Client: The target is an acyl carrier protein from Pseudonocardiaceae.

Target sequence: MDTDRIRETIIGFLRQVDGVPEHPSTEATFDELGVDSMSTMDLLLLVEKEFGIEIPDDRLPTITTVDRMVDFVASADQEARK

Starting nanobody, numbered sequentially along the chain: EVQLQASGGGLVQAGGSLRLSCAASGSEFGIVSMAWYRQSPGKERELVAKSRLGRITYADSVKGRFTISNDAAKNTVDLQMNSLKPEDTAVYYCNAVALFIPGGQLEVENVWGQGTQVTVSS

Predicted structure:
């Protein structure tokens, strides 16, 4: 799957969170964007459902920005599509 | 920091029931998953039941007999164990994976409760 499509999908989910701008920085942490723990859980659920993946719990601390989430999804999607 | 308090173990006759309870406490956090594991002497710890982001998983050996349930208002997870068998005898451990709130770094904590002994006599 195209990383630009992955990025736009994740940004679309983020726009549903109250207070997140139309064009959020992809390098800002979710905390810096004002996304709380519960909204972060909702984002994780949407991403796992949309891309058919499961993010390992030990990888969650590294997935702190849109860019990092895109990188994880792109690599996991590549493995899952076998 | 999240802490887990487990309770509800004991001795019961085969065919009987027990309910285990686990309560999470600490600073503001989101819970990714809560689970029950068990360990018999000389064996590796095994998953019994897990609730992760609304998805529930059971070990094949307990399907239809055990039920995991959450109470988000109380941050508790319970394991209702019915139709108990001697092979269910083990120390049962609760586990949680918690996500810390914005205001600090995004952190994930993998937390284990103290074990509670379940003994099923024939």
């Amino acid at each position: 799957m195209d990383t630009d499509r992955i990025r736009e999908t994740i940004i679309g989910f983020l726009r549903q969170v109250d207070g997140v701008p139309e064009h959020p920085s992809t390098e800002a942490t979710f905390d810096e964007l004002g996304v709380d723990s519960m909204s972060t859980m909702d984002l994780l659920l949407l991403v796992e459902k949309e891309f058919g993946i499961e993010i390992p719990d030990d990888r969650l601390p590294t997935i702190t920005t849109v860019d990092r989430m895109v990188d994880f999804v792109a690599s996991a999607d590549q493995e899952a599509r076998k | 920091e999240v802490q887990l308090q487990a309770s509800g173990g004991g001795l019961v006759q085969a065919g009987g029931s027990l309910r285990l309870s686990c309560a999470a406490s600490g600073s503001e956090f989101g819970i990714v998953s809560m689970a029950w594991y068990r360990q018999s002497p000389g064996k590796e710890r095994e998953l019994v039941a897990k609730s992760r982001l609304g998805r529930i998983t059971y070990a094949d050996s307990v399907k239809g007999r055990f039920t995991i349930s959450n109470d988000a208002a109380k941050n508790t997870v319970d394991l209702q164990m019915n139709s108990l068998k001697p092979e269910d005898t083990a120390v049962y451990y609760c586990n949680a994976v918690a996500l810390f709130i914005p205001g600090g770094q995004l952190e994930v904590e993998n937390v284990w409760g103290q074990g509670t002994q379940v003994t099923v006599s024939s």

Consultant: Every structure and every effect of a mutation here comes from computational prediction, not measurement.

Client: The first step makes p.Ile101Val and p.Leu106Ile in the binder's CDR3. What happens?

Consultant: The pair is predicted to be advantageous and becomes the incumbent. The starting design has no reliable placement, but now Val101 rests against target Asp36, Ser37 and Thr40, with a backbone hydrogen bond to Ser37, while Ile106 meets target Pro61 and Thr64. Compact, branched side chains may suit these surfaces, though neither mutation can take sole credit.

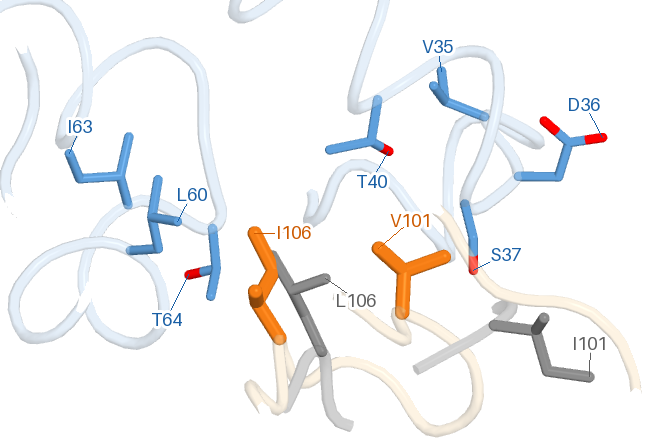
Mutations p.Ile101Val and p.Leu106Ile near target Asp36, Ser37, Thr40 and Thr64, with old side chains gray, new ones orange and target residues blue. Only one of the repeated predictions is pictured each time, with dashes for its possible hydrogen bonds; the discussion ignores those that don't recur across predictions.

Client: What about p.Arg52Phe with p.Leu53Ile, in CDR2?

Consultant: That is computed to be strongly unfavorable. In the incumbent, Arg52 forms salt bridges with target Glu48 and Asp57, touches Glu54 and hydrogen bonds to the target's Ile55 backbone, while Leu53 lies against target Met41. The variant cannot be placed with confidence. Phenylalanine offers an acidic patch no charge, a plausible cause, although the reshaped position 53 may contribute.

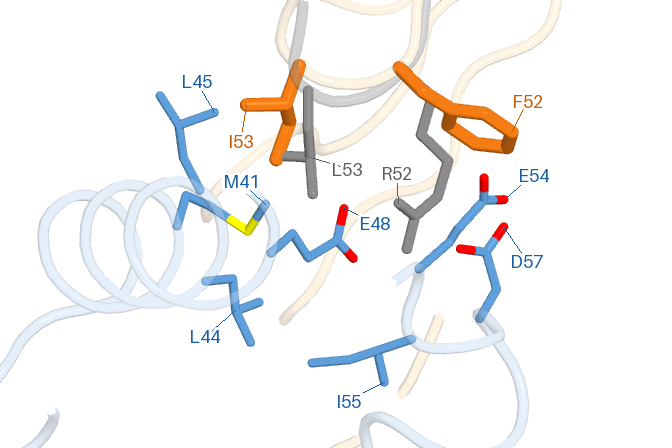
Mutations p.Arg52Phe and p.Leu53Ile laid onto the earlier design's pose, near target Met41, Glu48, Ile55 and Asp57.

Client: And p.Gly104Tyr with p.Val108Asp, in CDR3?

Consultant: Together they are predicted to be damaging. The backbone of Gly104 hydrogen bonds to target Asp31, and Val108 covers target Leu60 and Pro61; after the mutations, the binder's placement is uncertain. Tyrosine could crowd the loop, and aspartate would bring charge to a nonpolar surface.

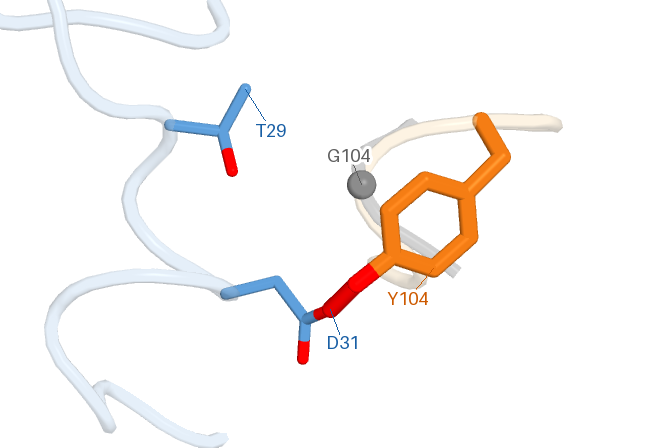
Mutation p.Gly104Tyr near target Thr29 and Asp31.

Client: How do p.Ile31Ala in CDR1 and p.Gln105Gly in CDR3 fare?

Consultant: They are computed to be favorable, and both are carried forward. Binder position 31 only grazes target Met41, before and after. Gln105 has no lasting contact, whereas Gly105 brushes target Thr64, and binder Arg55 loses a hydrogen bond to the target's Ile53 backbone. These contacts don't explain the gain; shedding unused bulk may help the loops settle.

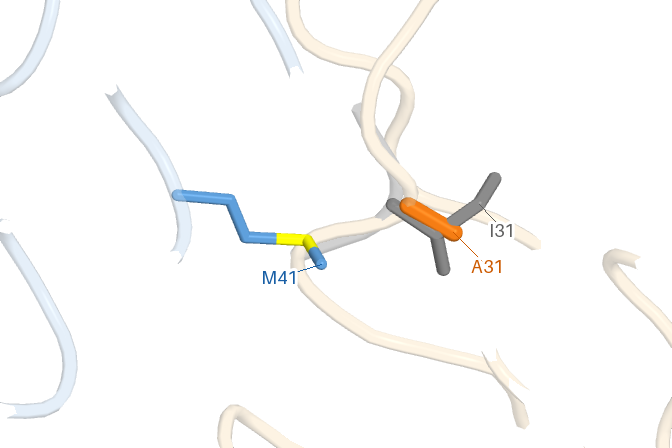
Mutation p.Ile31Ala beside target Met41.

Client: What does p.Gly30Ala do in CDR1?

Consultant: This mutation is predicted to be advantageous and joins the incumbent. Where glycine only skims target Ser37, Met38 and Met41, alanine sits firmly against them. Binder Glu28 also gains a backbone hydrogen bond to target Ser37, although binder Val32 leaves target Leu60 and Arg52 stops leaning on target Glu54. The added methyl probably fills a small gap by the methionines and may steady the loop.

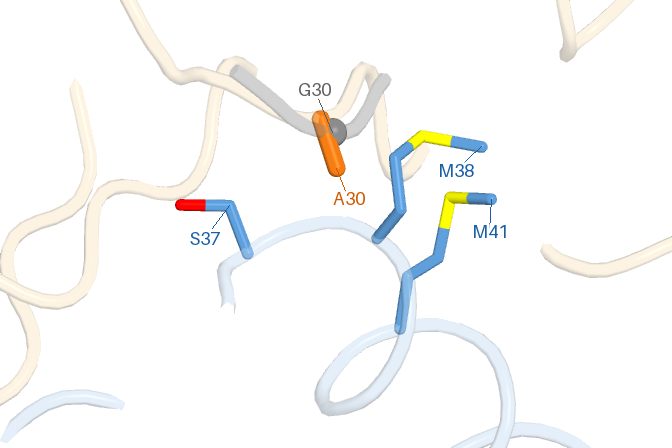
Mutation p.Gly30Ala against target Ser37, Met38 and Met41.

Client: Next is p.Val97Ile with p.Gly104Glu, both in CDR3.

Consultant: The combination is computed to be unfavorable. Isoleucine lies against target Asp57 just as valine does, but Glu104 loses glycine's backbone hydrogen bond to target Asp31 and finds no stable replacement. That makes position 104 the likelier cause, perhaps because the loop needs glycine's flexibility.

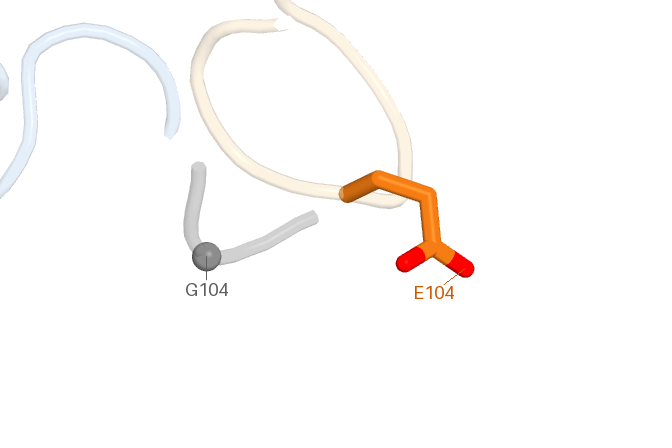
Mutation p.Gly104Glu, with the old binder laid onto the new pose and no target residue close enough to be drawn.

Client: And p.Val97Lys with p.Gly104Gln?

Consultant: This step is predicted to be damaging. Lys97 turns valine's simple contact with target Asp57 into a salt bridge, and binder Ile106 reaches target Leu60, yet Gln104 gives up the bond to target Asp31. Glutamine is neutral, so charge repulsion alone is unlikely to explain the trouble at 104. A new salt bridge doesn't guarantee a net gain.

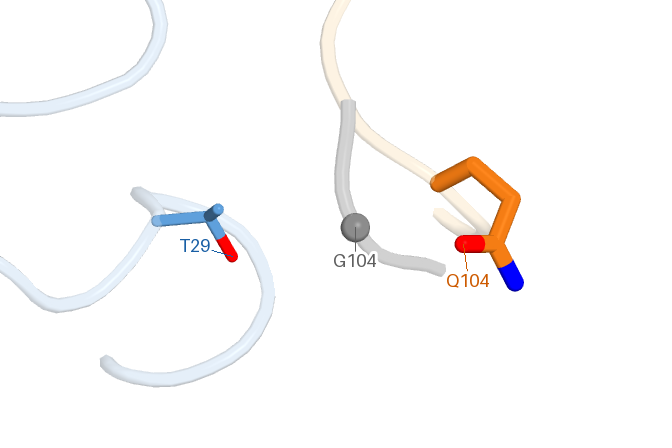
Mutation p.Gly104Gln near target Thr29.

Client: What if p.Gly104Tyr comes with p.Val108Ser?

Consultant: The result is computed to be severely unfavorable. Tyr104 trades the bond to target Asp31 for a glancing touch on target Thr29. Ser108 merely brushes target Asp57 and Pro61, losing valine's hold on Leu60 and Pro61. Binder Ile106 also leaves target Pro61, and Leu99 shifts from target Ser37 to Met41. A small polar residue seems a poor cover for this hydrophobic patch, though tyrosine may share the blame.

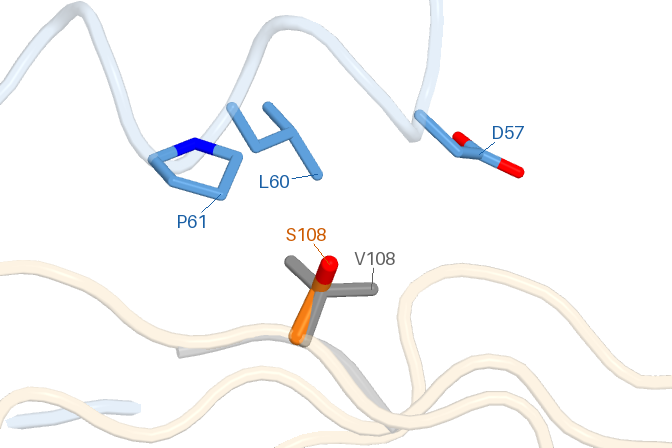
Mutation p.Val108Ser near target Asp57, Leu60 and Pro61.

Client: How about p.Val97Ile with p.Phe100Asp, also in CDR3?

Consultant: That pairing is predicted to be highly damaging. Ile97 has a looser contact with target Asp57 than valine. Asp100 hydrogen bonds to target Ser37, which phenylalanine only grazes, but binder Glu28 loses its backbone bond to that serine. The aromatic ring may support the loop, or extra negative charge may be unwelcome on this acidic target.

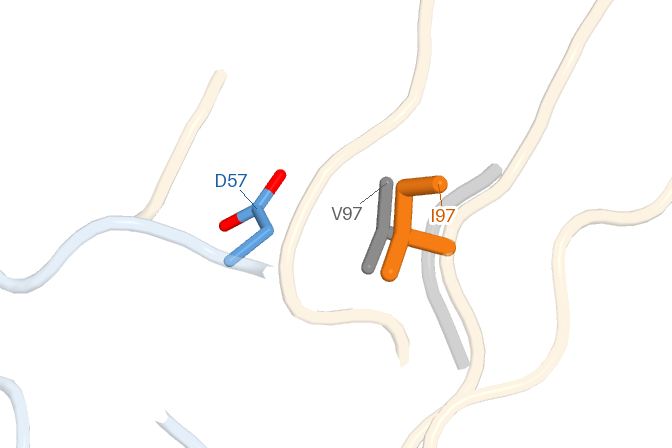
Mutation p.Val97Ile beside target Asp57.

Client: What comes of p.Gly103Arg in CDR3?

Consultant: It is computed to be favorable and enters the incumbent. Like glycine, arginine makes only faint contact with target Asp31, and no salt bridge appears. Elsewhere, binder Val101 gains contact with target Phe30, while Leu53 leaves target Met41. The benefit may be indirect, through the shape of the loop.

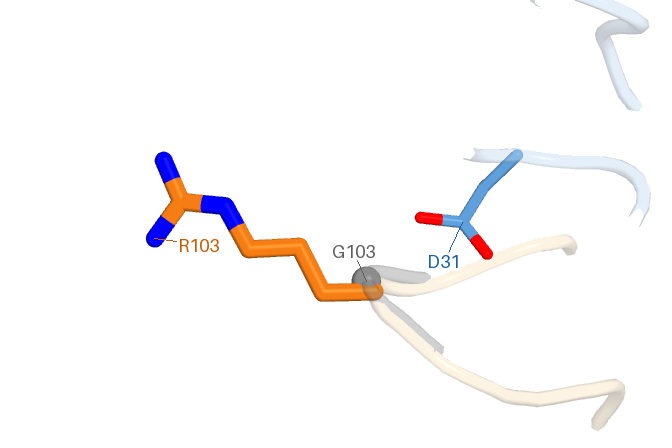
Mutation p.Gly103Arg near target Asp31.

Client: And p.Phe29Thr in CDR1?

Consultant: A strongly damaging effect is predicted. Phenylalanine just brushes target Ser37, and threonine just brushes Met38, but the changes spread. Binder Glu28 loses its bond to target Ser37, Val101 leaves target Phe30, and Leu53 slips from target Glu48 toward Met41. The ring probably holds CDR1 in shape, so little contact need not mean little importance.

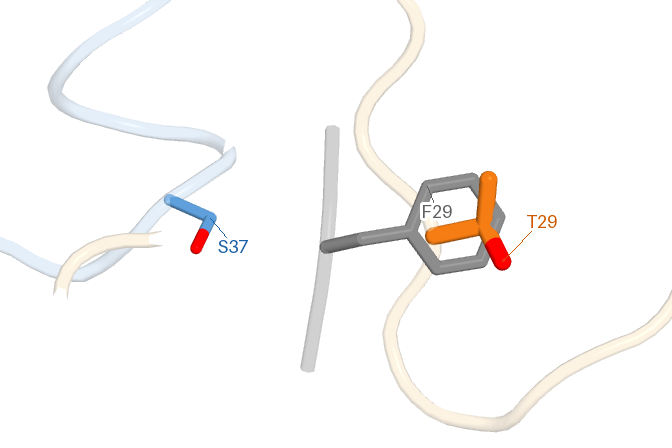
Mutation p.Phe29Thr near target Ser37.

Client: What happens at position 103 with p.Arg103Ser?

Consultant: Serine is predicted to be tolerated, with essentially no change, so the incumbent keeps arginine. Either residue only skims target Asp31. This suggests that the earlier gain owes more to replacing a flexible glycine than to adding positive charge.

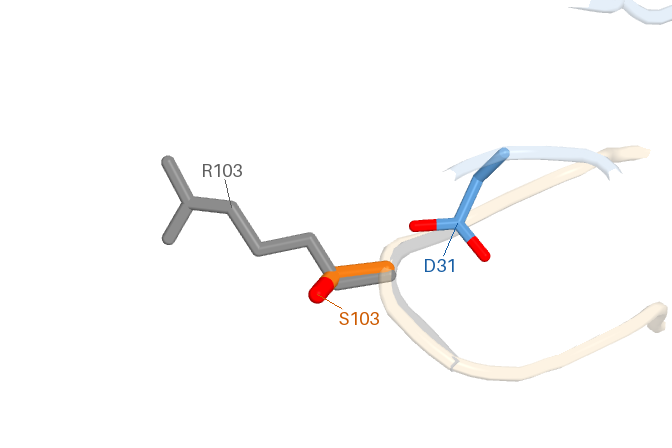
Mutation p.Arg103Ser near target Asp31.

Client: Then p.Ala31Tyr in CDR1 with p.Arg55Ile in CDR2?

Consultant: These are computed to be very unfavorable. Tyr31, like alanine, hardly reaches target Met41. Arg55 forms salt bridges with target Glu48 and Glu54, whereas Ile55 has no consistent partner. Binder Leu99 also loses its backbone bond to target Ser37, and Val101 leaves target Phe30, though Leu53 regains target Met41. Losing the charge pairing is the clearest explanation, but tyrosine's bulk could matter too.

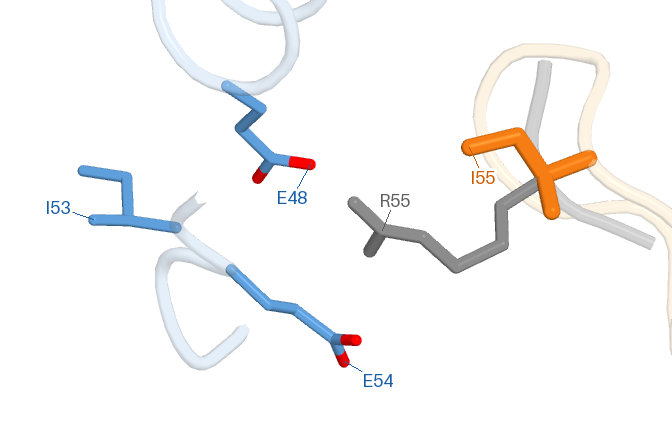
Mutation p.Arg55Ile near target Glu48, Ile53 and Glu54.

Client: What of p.Gly105Arg with p.Ile106Trp, in CDR3?

Consultant: The prediction is that they are severely damaging. Glycine brushes target Asp31 and Thr64, and arginine only Asp31. Ile106 rests on target Pro61 and Thr64, while tryptophan spreads across target Phe30, Thr40, Leu44, Leu60, Ile63 and Thr64. Meanwhile binder Leu99 loses both its bond and its packing with target Ser37, and Leu53 moves from target Glu48 to Met41. The added bulk may win local contact by pushing the rest of the binder out of position.

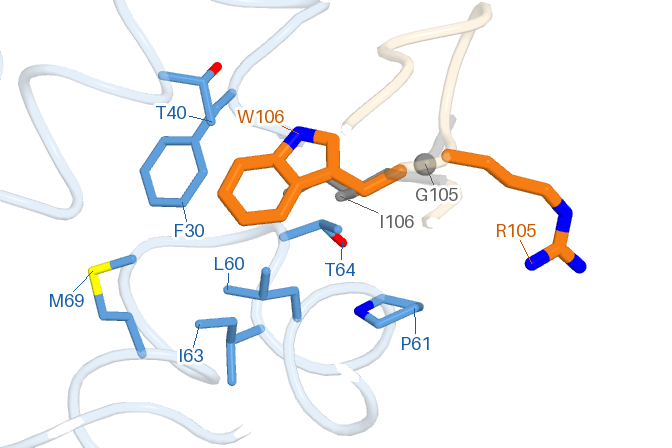
Mutations p.Ile106Trp and p.Gly105Arg near target Phe30, Thr40, Leu60, Pro61, Ile63 and Thr64.

Client: How does p.Glu28Gly in CDR1 do alongside p.Val97Ile?

Consultant: The pair is computed to be about neutral, and the incumbent stands. Gly28 keeps the hydrogen bond to target Ser37, which needs only backbone. Ile97 sits closer against target Asp57 than valine now does, without evident benefit. This hints that its partner mutations drive the earlier losses involving p.Val97Ile.

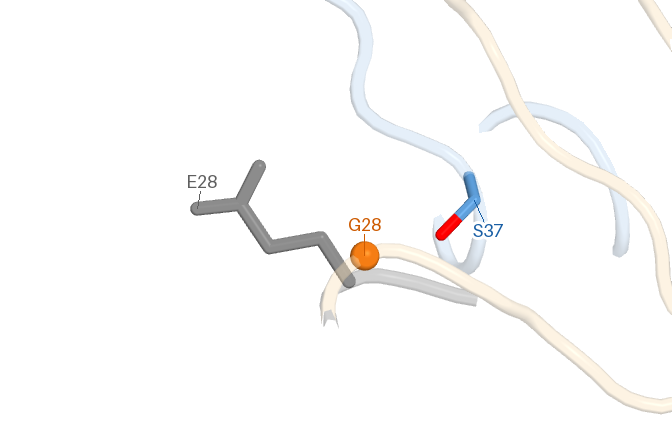
Mutation p.Glu28Gly beside target Ser37.

Client: And p.Leu53Val in CDR2?

Consultant: On its own, it is predicted to be strongly damaging. Leucine spans target Leu44, Leu45 and Glu48, while valine retains only Leu45, and binder Val32 regaining target Leu60 doesn't compensate. The shorter side chain apparently cannot reach across this helical surface.

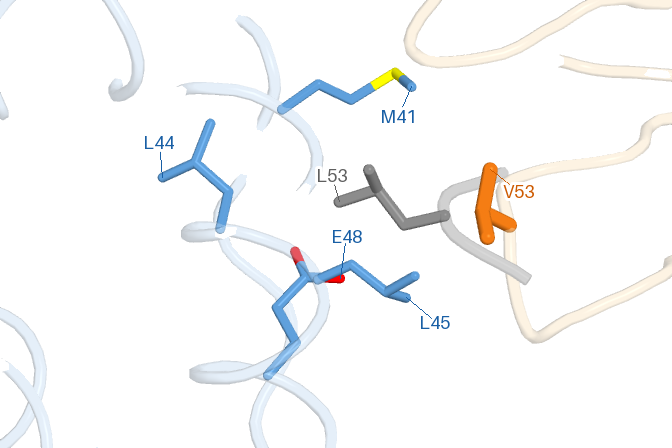
Mutation p.Leu53Val near target Met41, Leu44, Leu45 and Glu48.

Client: Which design is best overall?

Consultant: The incumbent carrying p.Gly30Ala, p.Ile31Ala, p.Ile101Val, p.Gly103Arg, p.Gln105Gly and p.Leu106Ile. It is predicted to be far better than the start, with a confidently modelled interface.

Its sequence is: EVQLQASGGGLVQAGGSLRLSCAASGSEFAAVSMAWYRQSPGKERELVAKSRLGRITYADSVKGRFTISNDAAKNTVDLQMNSLKPEDTAVYYCNAVALFVPRGGIEVENVWGQGTQVTVSS

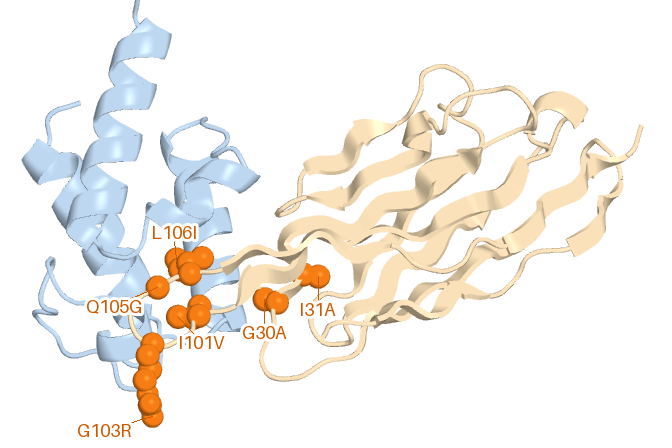
The whole final complex, with the target pale blue, the binder pale orange and side chains that differ from the start as orange spheres.

Client: So what does this target want from a binder?

Consultant: The predictions favor positive charge at binder positions 52 and 55, where arginines meet target Glu48, Glu54 and Asp57, with a full-length leucine at 53 against target Leu44 and Leu45.

Around target Ser37, they favor backbone hydrogen bonds from binder positions 28, 99 and 101, with close packing by Ala30, Leu99 and Val101. Target Leu60, Pro61 and Thor64's surroundings suit moderate hydrophobic side chains, as in binder Ile106 and Val108. Glycine is preferred at 104, whose backbone bonds to target Asp31, and small residues at 31 and 105, while 103 accepts arginine or serine.

They argue against shortening Leu53 or replacing Phe29 with a small polar residue. With less certainty, since these mutations come in pairs, they also argue against removing the CDR2 arginines, placing aspartate at 100, adding a side chain at 104, enlarging 106 or making 108 polar.